# Shaping a nanobody against Phytoplasma IF-1

The starting design is a 122-residue nanobody (VHH) that rests its three CDR loops mainly on the strands of its target, translation initiation factor IF-1 from Phytoplasma. All structures and binding outcomes here are computed, not measured.

Target sequence: MDKSNIKDARVVGVFPNATFQLELLDNKKVIFARISGKIKVNNIRILLGDRVQVDSTKRIVYRYIDKNIDKK

Starting nanobody: QVQLQESGGGLVQAGGSLRLSCAASGTTFTITSMGWYRQAPGKEREFVATIFLGGITSYADSVKGRFTISRDNAKNTVYLQMNSLKPEDTAVYYCAVITLPEGDPDGPKEYWGQGTQVTVSS

Predicted structure:
Amino acid sequence: MDKSNIKDARVVGVFPNATFQLELLDNKKVIFARISGKIKVNNIRILLGDRVQVDSTKRIVYRYIDKNIDKK
Amino acid sequence: QVQLQESGGGLVQAGGSLRLSCAASGTTFTITSMGWYRQAPGKEREFVATIFLGGITSYADSVKGRFTISRDNAKNTVYLQMNSLKPEDTAVYYCAVITLPEGDPDGPKEYWGQGTQVTVSS
């Protein structure tokens, strides 16, 4: 009820079976997540250092293309 | 069962340096992150720094620019180089690691050391 379905994170680890270690940008907590079906079907590669959105079920649903936009 | 052995703590004058080490043993699982936390008397344990397997680092604002975290993956050892130490850095420093059992992102395990004392005199 109280938390967003979507959180911003950075990819801090890449592991087999499309498993990713994420650091949440708001509180620096670390979670593990897998890619969503949407990411997989669209052949979107998730790499170390990418900024992503993760949902409440620990699925990556979006990859930001240009991290420099957030550098302010 | 993962075992963590911290070392390198001690007494140092303000402005000085110390290097902490933490060696992890007892697991064949991937150690996905290694980090340091600290707890001063009467305060909650606070985050200091983490280094991830891929080399990305994260630091608390209070130590950024003064502390450097690094790891030796062959030895499963994490280091914390602490420069320009201040009396406010006085605390018990704890090593923490996260392992990931293969195939299940919901199964990471967190392990903690027993701590090493760092005391910074003015």
């Amino acid at each position: 009820m109280d938390k967003s379905n979507i959180k911003d994170a950075r990819v801090v680890g890449v592991f087999p079976n499309a498993t990713f270690q994420l650091e949440l940008l708001d509180n620096k907590k670390v979670i593990f997540a897998r890619i969503s079906g949407k990411i997989k079907v669209n052949n979107i590669r998730i790499l170390l250092g990418d900024r992503v959105q993760v949902d409440s079920t620990k699925r990556i649903v979006y990859r930001y293309i240009d991290k420099n936009i957030d550098k302010k | 069962q993962v075992q963590l052995q911290e070392s390198g703590g001690g007494l140092v004058q303000a402005g000085g340096s110390l290097r902490l080490s933490c060696a992890a043993s007892g697991t064949t699982f991937t150690i996905t992150s290694m980090g340091w936390y600290r707890q001063a008397p009467g305060k909650e344990r606070e985050f200091v720094a983490t280094i991830f397997l891929g080399g990305i680092t994260s630091y608390a604002d209070s130590v950024k620019g003064r502390f450097t975290i690094s790891r030796d993956n062959a030895k499963n050892t994490v280091y914390l180089q602490m420069n320009s130490l201040k009396p406010e850095d006085t605390a018990v420093y704890y090593c923490a690691v996260i392992t990931l059992p293969e195939g299940d992102p919901d199964g990471p395990k967190e392990y903690w050391g027993q701590g090493t004392q760092v005391t910074v005199s003015s």

Numbering runs sequentially along each chain rather than following an antibody scheme.

In CDR1, binder T32 lies against target F15 and F32 and hydrogen-bonds to target Q21. In CDR2, binder F52 covers target V12, Q21 and V30, while binder I56 meets target V12 and L48. Binder S58 hydrogen-bonds to target E23, and binder T57 and Y59 form backbone hydrogen bonds with target R10 and K28, respectively. From CDR3, binder I98, L100 and P108 gather around target F32, with L100 also reaching target F15.

Every edit is to the nanobody, and each candidate is built from and compared with the best design so far.

## 1. T to D at position 32

With aspartate in this CDR1 position, does the nanobody hold onto the target as well as before?

Result: No, it is predicted to hold on far less well. Threonine offers both nonpolar contact with target F15 and F32 and a hydrogen bond to target Q21. The candidate has no reliable pose, but placing a charge against two aromatic rings is plausibly costly.

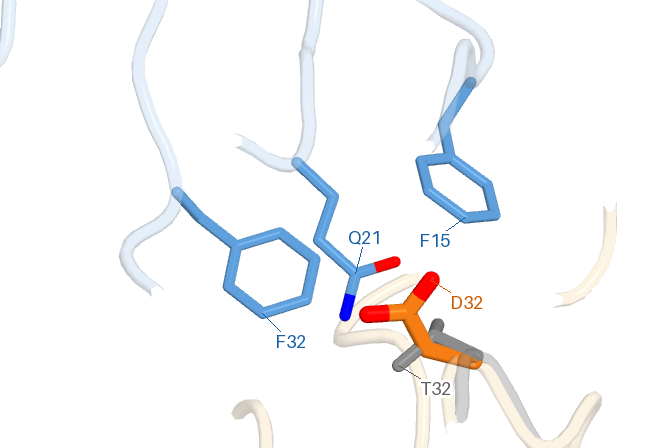
T to D at position 32, overlaid on the earlier pose near target F15, Q21 and F32, with the old side chain gray, the new one orange and target residues blue. Each close-up shows one of several predicted models, with close polar atoms joined by dashes; the description keeps to bonds found in a majority of the models.

## 2. T to L at position 32

How would you characterise the impact of leucine here on the bound state?

Result: The modelled bound state is greatly destabilised, again with no dependable pose. Leucine suits aromatic neighbours, but it is bulkier and cannot hydrogen-bond to target Q21. Both replacements suggest that this spot needs threonine's compact, partly polar character, and T32 stays.

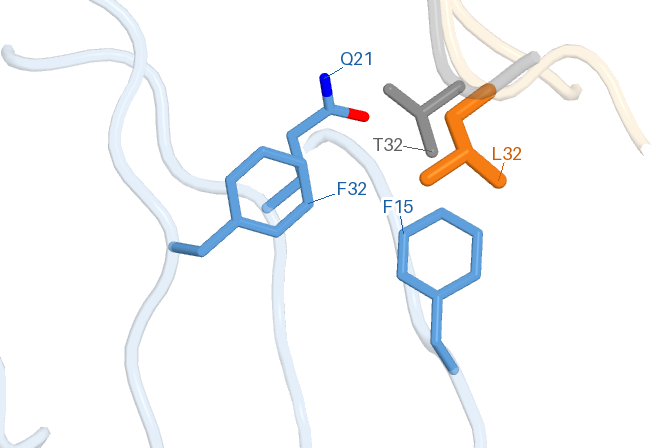
T to L at position 32, with target F15, Q21 and F32.

## 3. T to S at position 30

Does serine in this CDR1 position favour binding or disfavour it?

Result: Neither, the prediction suggests. Threonine only grazes target F15, and serine, a methyl group smaller, makes no lasting contact. So marginal a touch seems dispensable. The edit is not kept.

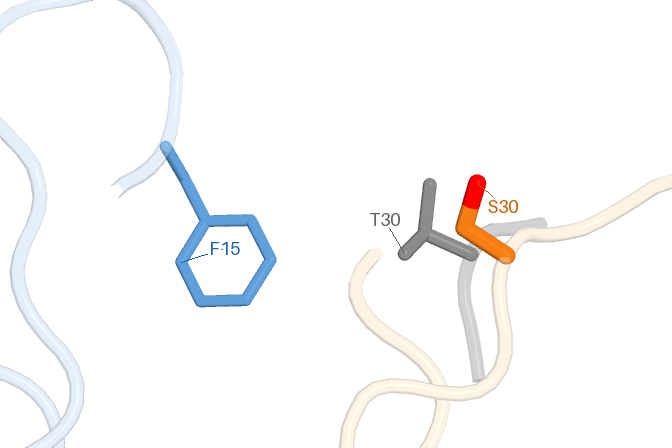
T to S at position 30, with target F15.

## 4. L to I at position 53

Which direction does binding move with isoleucine in this CDR2 position?

Result: Nowhere; predicted binding stays about flat. Leucine brushes target F15, whereas its isomer settles against the ring. Closer contact does not automatically bring a gain, and L53 remains.

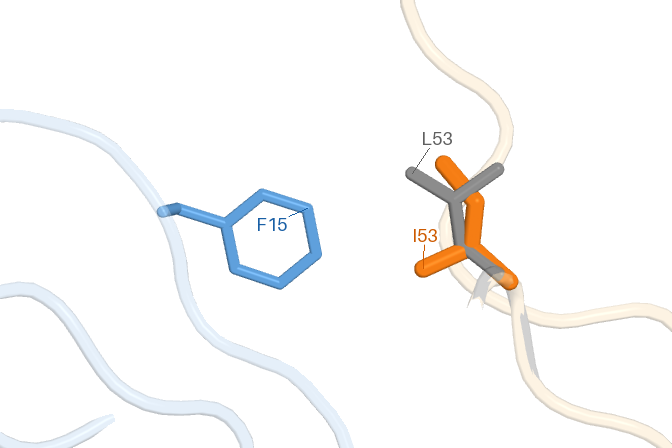
L to I at position 53, with target F15.

## 5. T to P at position 30 and T to I at position 57

Is binding lower or higher after these edits in CDR1 and CDR2?

Result: Higher, as computed. Binder P30 loses the faint touch on target F15, and binder I57 only skims target R10, where threonine had a backbone hydrogen bond. These contacts do not explain the gain. Proline might stiffen its loop, but neither edit can be credited alone. Both are carried forward.

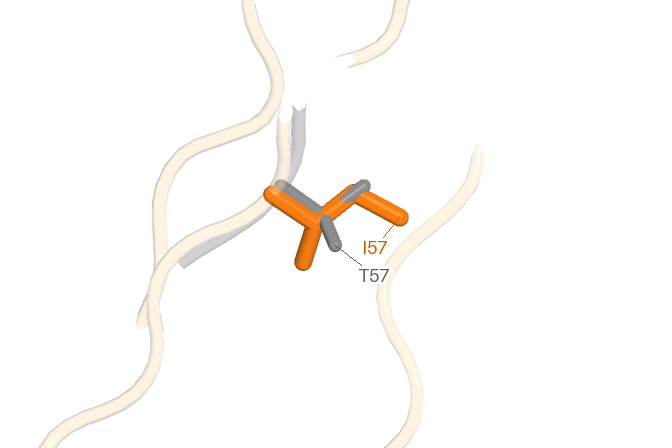
T to I at position 57, with no target residue close enough to draw.

## 6. L to Q at position 53 and Y to D at position 59

Is this CDR2 pair neutral as far as binding goes?

Result: No, it is predicted to be detrimental. Light touches become firmer: binder Q53 lies against target F15, and binder D59 forms a backbone hydrogen bond with target K28. Binder I57 gains one with target R10. However, binder F47, in the framework, loses its packing on target K28, and binder I98 leaves target V30. The lost packing may outweigh the new bonds, though the edits' shares are unknown. Neither is kept.

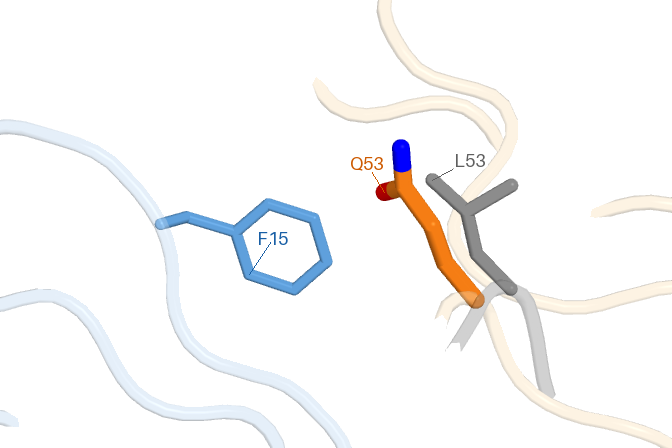
L to Q at position 53, with target F15.

## 7. E to L at position 102

With leucine in this CDR3 position, does the nanobody still hold on as well?

Result: Yes, about as well in the model. Neither side chain engages the target consistently, which probably explains why trading a charge for a hydrophobic group matters little. E102 stays.

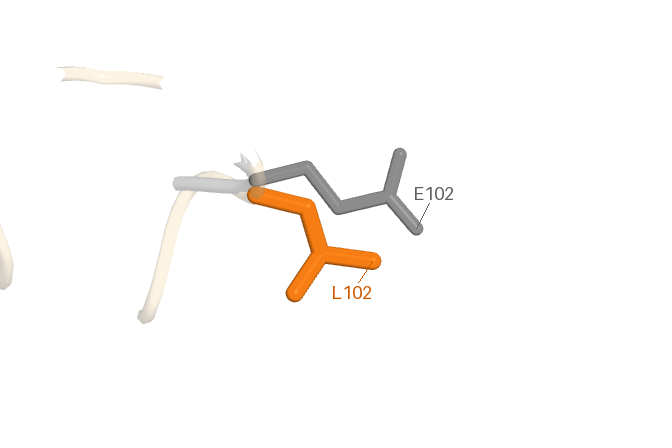
E to L at position 102, with no target residue close enough to draw.

## 8. L to T at position 100

What does threonine in this CDR3 position do to the bound state?

Result: The computed bound state is destabilised. Leucine spans target F15 and F32, while the shorter, more polar threonine just grazes F15. Binder P101 picks up contacts with target F15, T19 and F32, but binder T32 loses target F32. The rearrangement apparently cannot replace leucine's coverage of both rings, so L100 is retained.

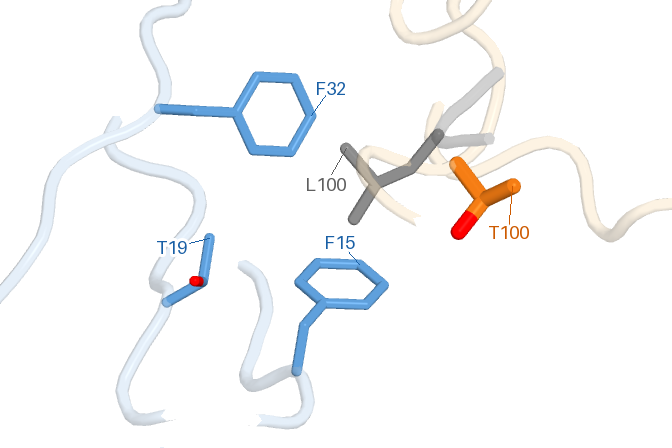
L to T at position 100, with target F15, T19 and F32.

## 9. I to F at position 98

Does phenylalanine in this CDR3 position favour binding or disfavour it?

Result: It disfavours predicted binding. Isoleucine contacts target V30 and F32, but phenylalanine keeps only F32, and a new hydrogen bond from binder S33 to target Q21 does not compensate. A branched side chain probably fits here better than a flat ring. I98 stays.

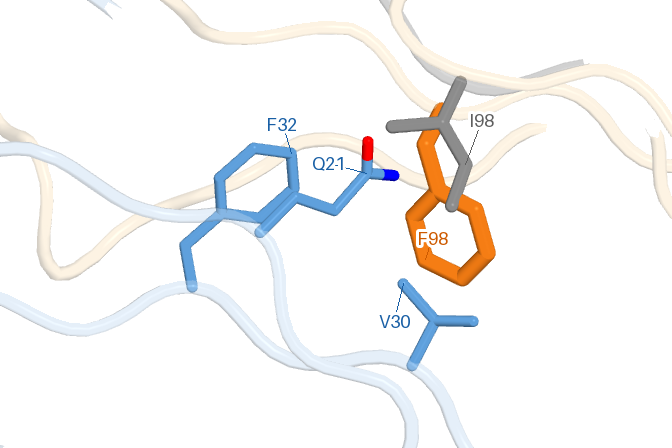
I to F at position 98, with target Q21, V30 and F32.

## 10. I to E at position 57 and P to L at position 108

Which direction does binding move with these edits in CDR2 and CDR3?

Result: Sharply downward, in the prediction. Binder E57 turns a light touch on target R10 into a backbone hydrogen bond. Binder L108 meets target F32 as proline does, but binder I98 loses that ring. The larger leucine may crowd its neighbour, although glutamate could also be responsible. Both edits are dropped.

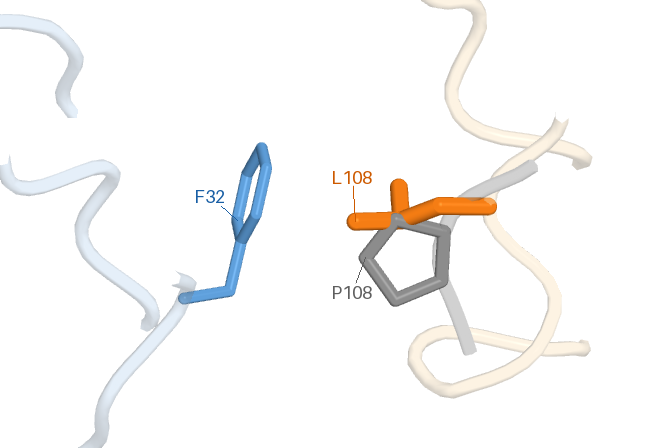
P to L at position 108, with target F32.

## 11. F to M at position 52 and S to I at position 58

Is binding lower or higher after this CDR2 pair?

Result: Far lower, as modelled, with no trustworthy pose. Flexible methionine replaces the ring covering target V12, Q21 and V30, and isoleucine removes the hydroxyl that bonds to target E23. Either loss could matter, and neither edit is kept.

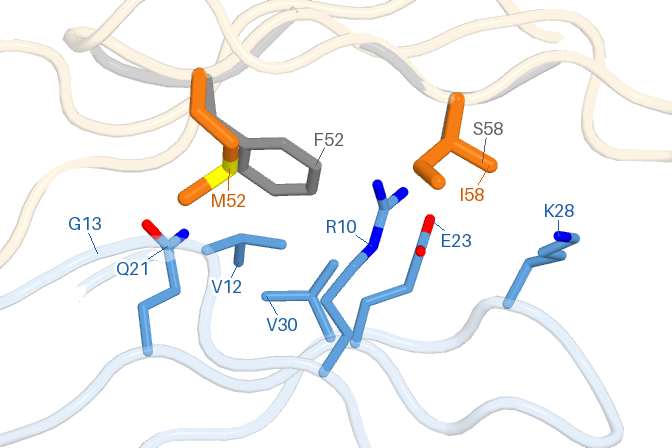
F to M at position 52 and S to I at position 58, overlaid on the earlier pose near target R10, V12, G13, Q21, E23, K28 and V30.

## 12. P to A at position 108

Is alanine in this CDR3 position a neutral change for binding?

Result: No, it is predicted to be beneficial. Both residues lie against target F32, so the contacts do not reveal why. A smaller side chain and freer backbone may help CDR3 settle around the ring. A108 joins the best design so far.

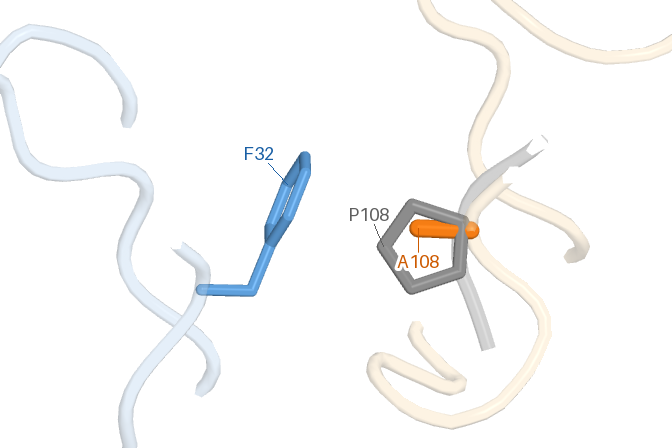
P to A at position 108, with target F32.

## 13. G to S at position 54

With serine in this CDR2 position, does the nanobody still hold on as well?

Result: Yes, and it is expected to hold even better. Glycine hardly reaches target L48. Serine rests against it and hydrogen-bonds to the backbone of target V12, suggesting that a small polar side chain fills unused space. S54 is carried forward.

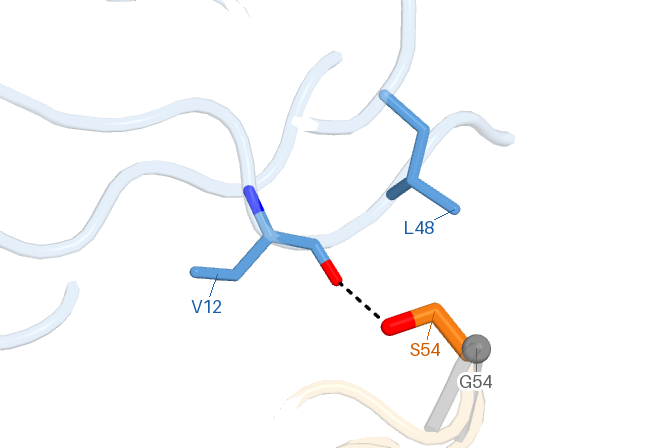
G to S at position 54, with target V12 and L48.

## 14. F to M at position 52 and S to T at position 54

How would you characterise the impact of this CDR2 pair on the bound state?

Result: The predicted bound state is severely destabilised, and the pose is uncertain. Methionine removes a ring that now contacts target E23 as well as V12, Q21 and V30. Threonine keeps a hydroxyl but adds bulk where serine meets target V12 and L48. Methionine features in both poor pairs at position 52, making it a suspect without isolating its effect. Neither edit stays.

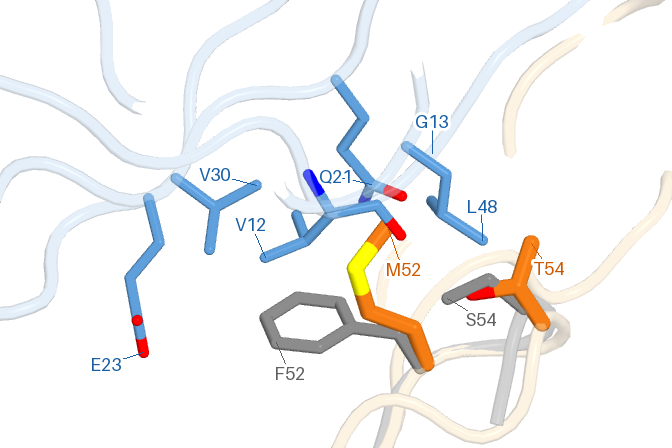
F to M at position 52 and S to T at position 54, overlaid on the earlier pose near target V12, G13, Q21, E23, V30 and L48.

## 15. F to H at position 52

Does histidine here favour binding or disfavour it?

Result: It strongly disfavours computed binding and leaves no credible pose. Histidine is aromatic, but smaller and more polar, so it probably covers target V12 and V30 poorly. Together with the methionine candidates, this suggests a need for a broad, nonpolar ring. F52 remains.

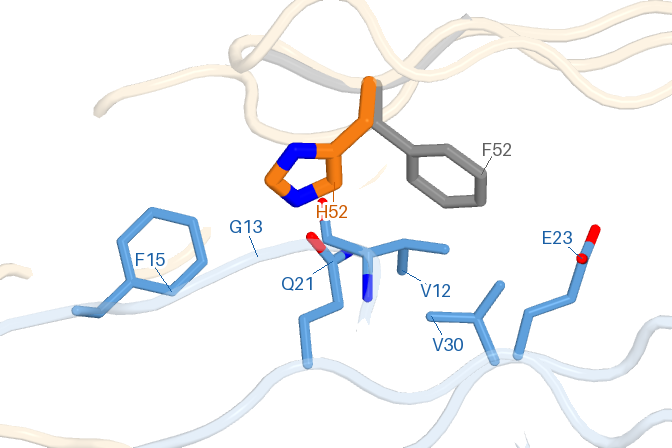
F to H at position 52, overlaid on the earlier pose near target V12, G13, F15, Q21, E23 and V30.

## 16. T to I at position 28 and L to S at position 53

Which direction does binding move with these edits in CDR1 and CDR2?

Result: Predicted binding stays essentially level. Binder position 28 has no persistent target contact either way, and binder S53 grazes target F15 as leucine does. Binder F52 loses its contact with target E23 at little apparent cost. Both edited positions look peripheral, and the pair is not adopted.

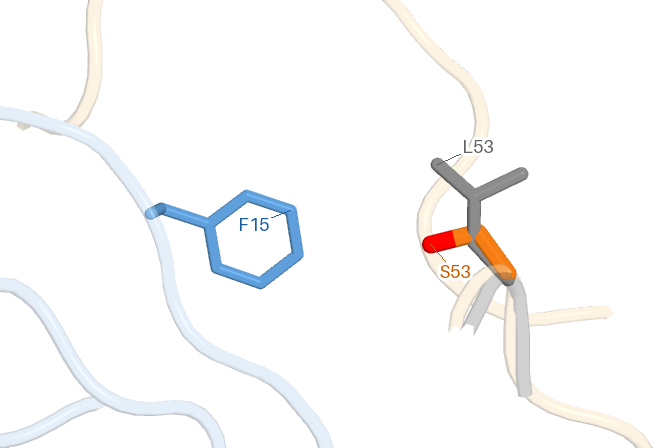
L to S at position 53, with target F15.

## What this target wants

The best design overall is candidate 13, carrying T to P at position 30, G to S at 54, T to I at 57 and P to A at 108. It has a confidently modelled interface and is predicted to bind far better than the start.

Final nanobody: QVQLQESGGGLVQAGGSLRLSCAASGTTFPITSMGWYRQAPGKEREFVATIFLSGIISYADSVKGRFTISRDNAKNTVYLQMNSLKPEDTAVYYCAVITLPEGDPDGAKEYWGQGTQVTVSS

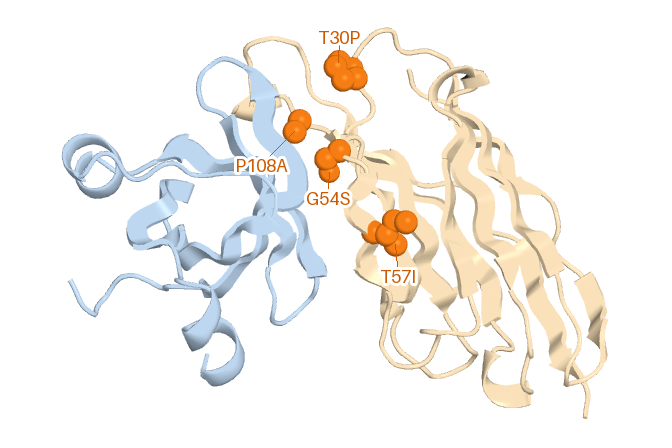
The final complex, with the target pale blue, the binder pale orange and side chains that differ from the start as orange spheres.

The predictions favour close nonpolar coverage of two target patches. Around target F15 and F32, they favour threonine at binder position 32, which also bonds to target Q21, branched hydrophobic side chains at 98 and 100, and a small alanine at 108. Over target V12 and V30, they favour phenylalanine at binder position 52, with serine at 54 reaching the V12 backbone and target L48.

The modelled interface also includes binder I56 on target V12 and L48, binder S58 bonded to target E23, binder F47 on target K28 and binder P105 on target T19, though none is tested alone. Binder P30 and I57 are favoured as a pair, while positions 28, 53 and 102 appear comparatively tolerant.

The predictions argue against charge or extra bulk at binder position 32, replacing the phenyl ring at 52, a flat ring at 98 and a short polar side chain at 100. They also discourage giving up established packing to gain a hydrogen bond elsewhere.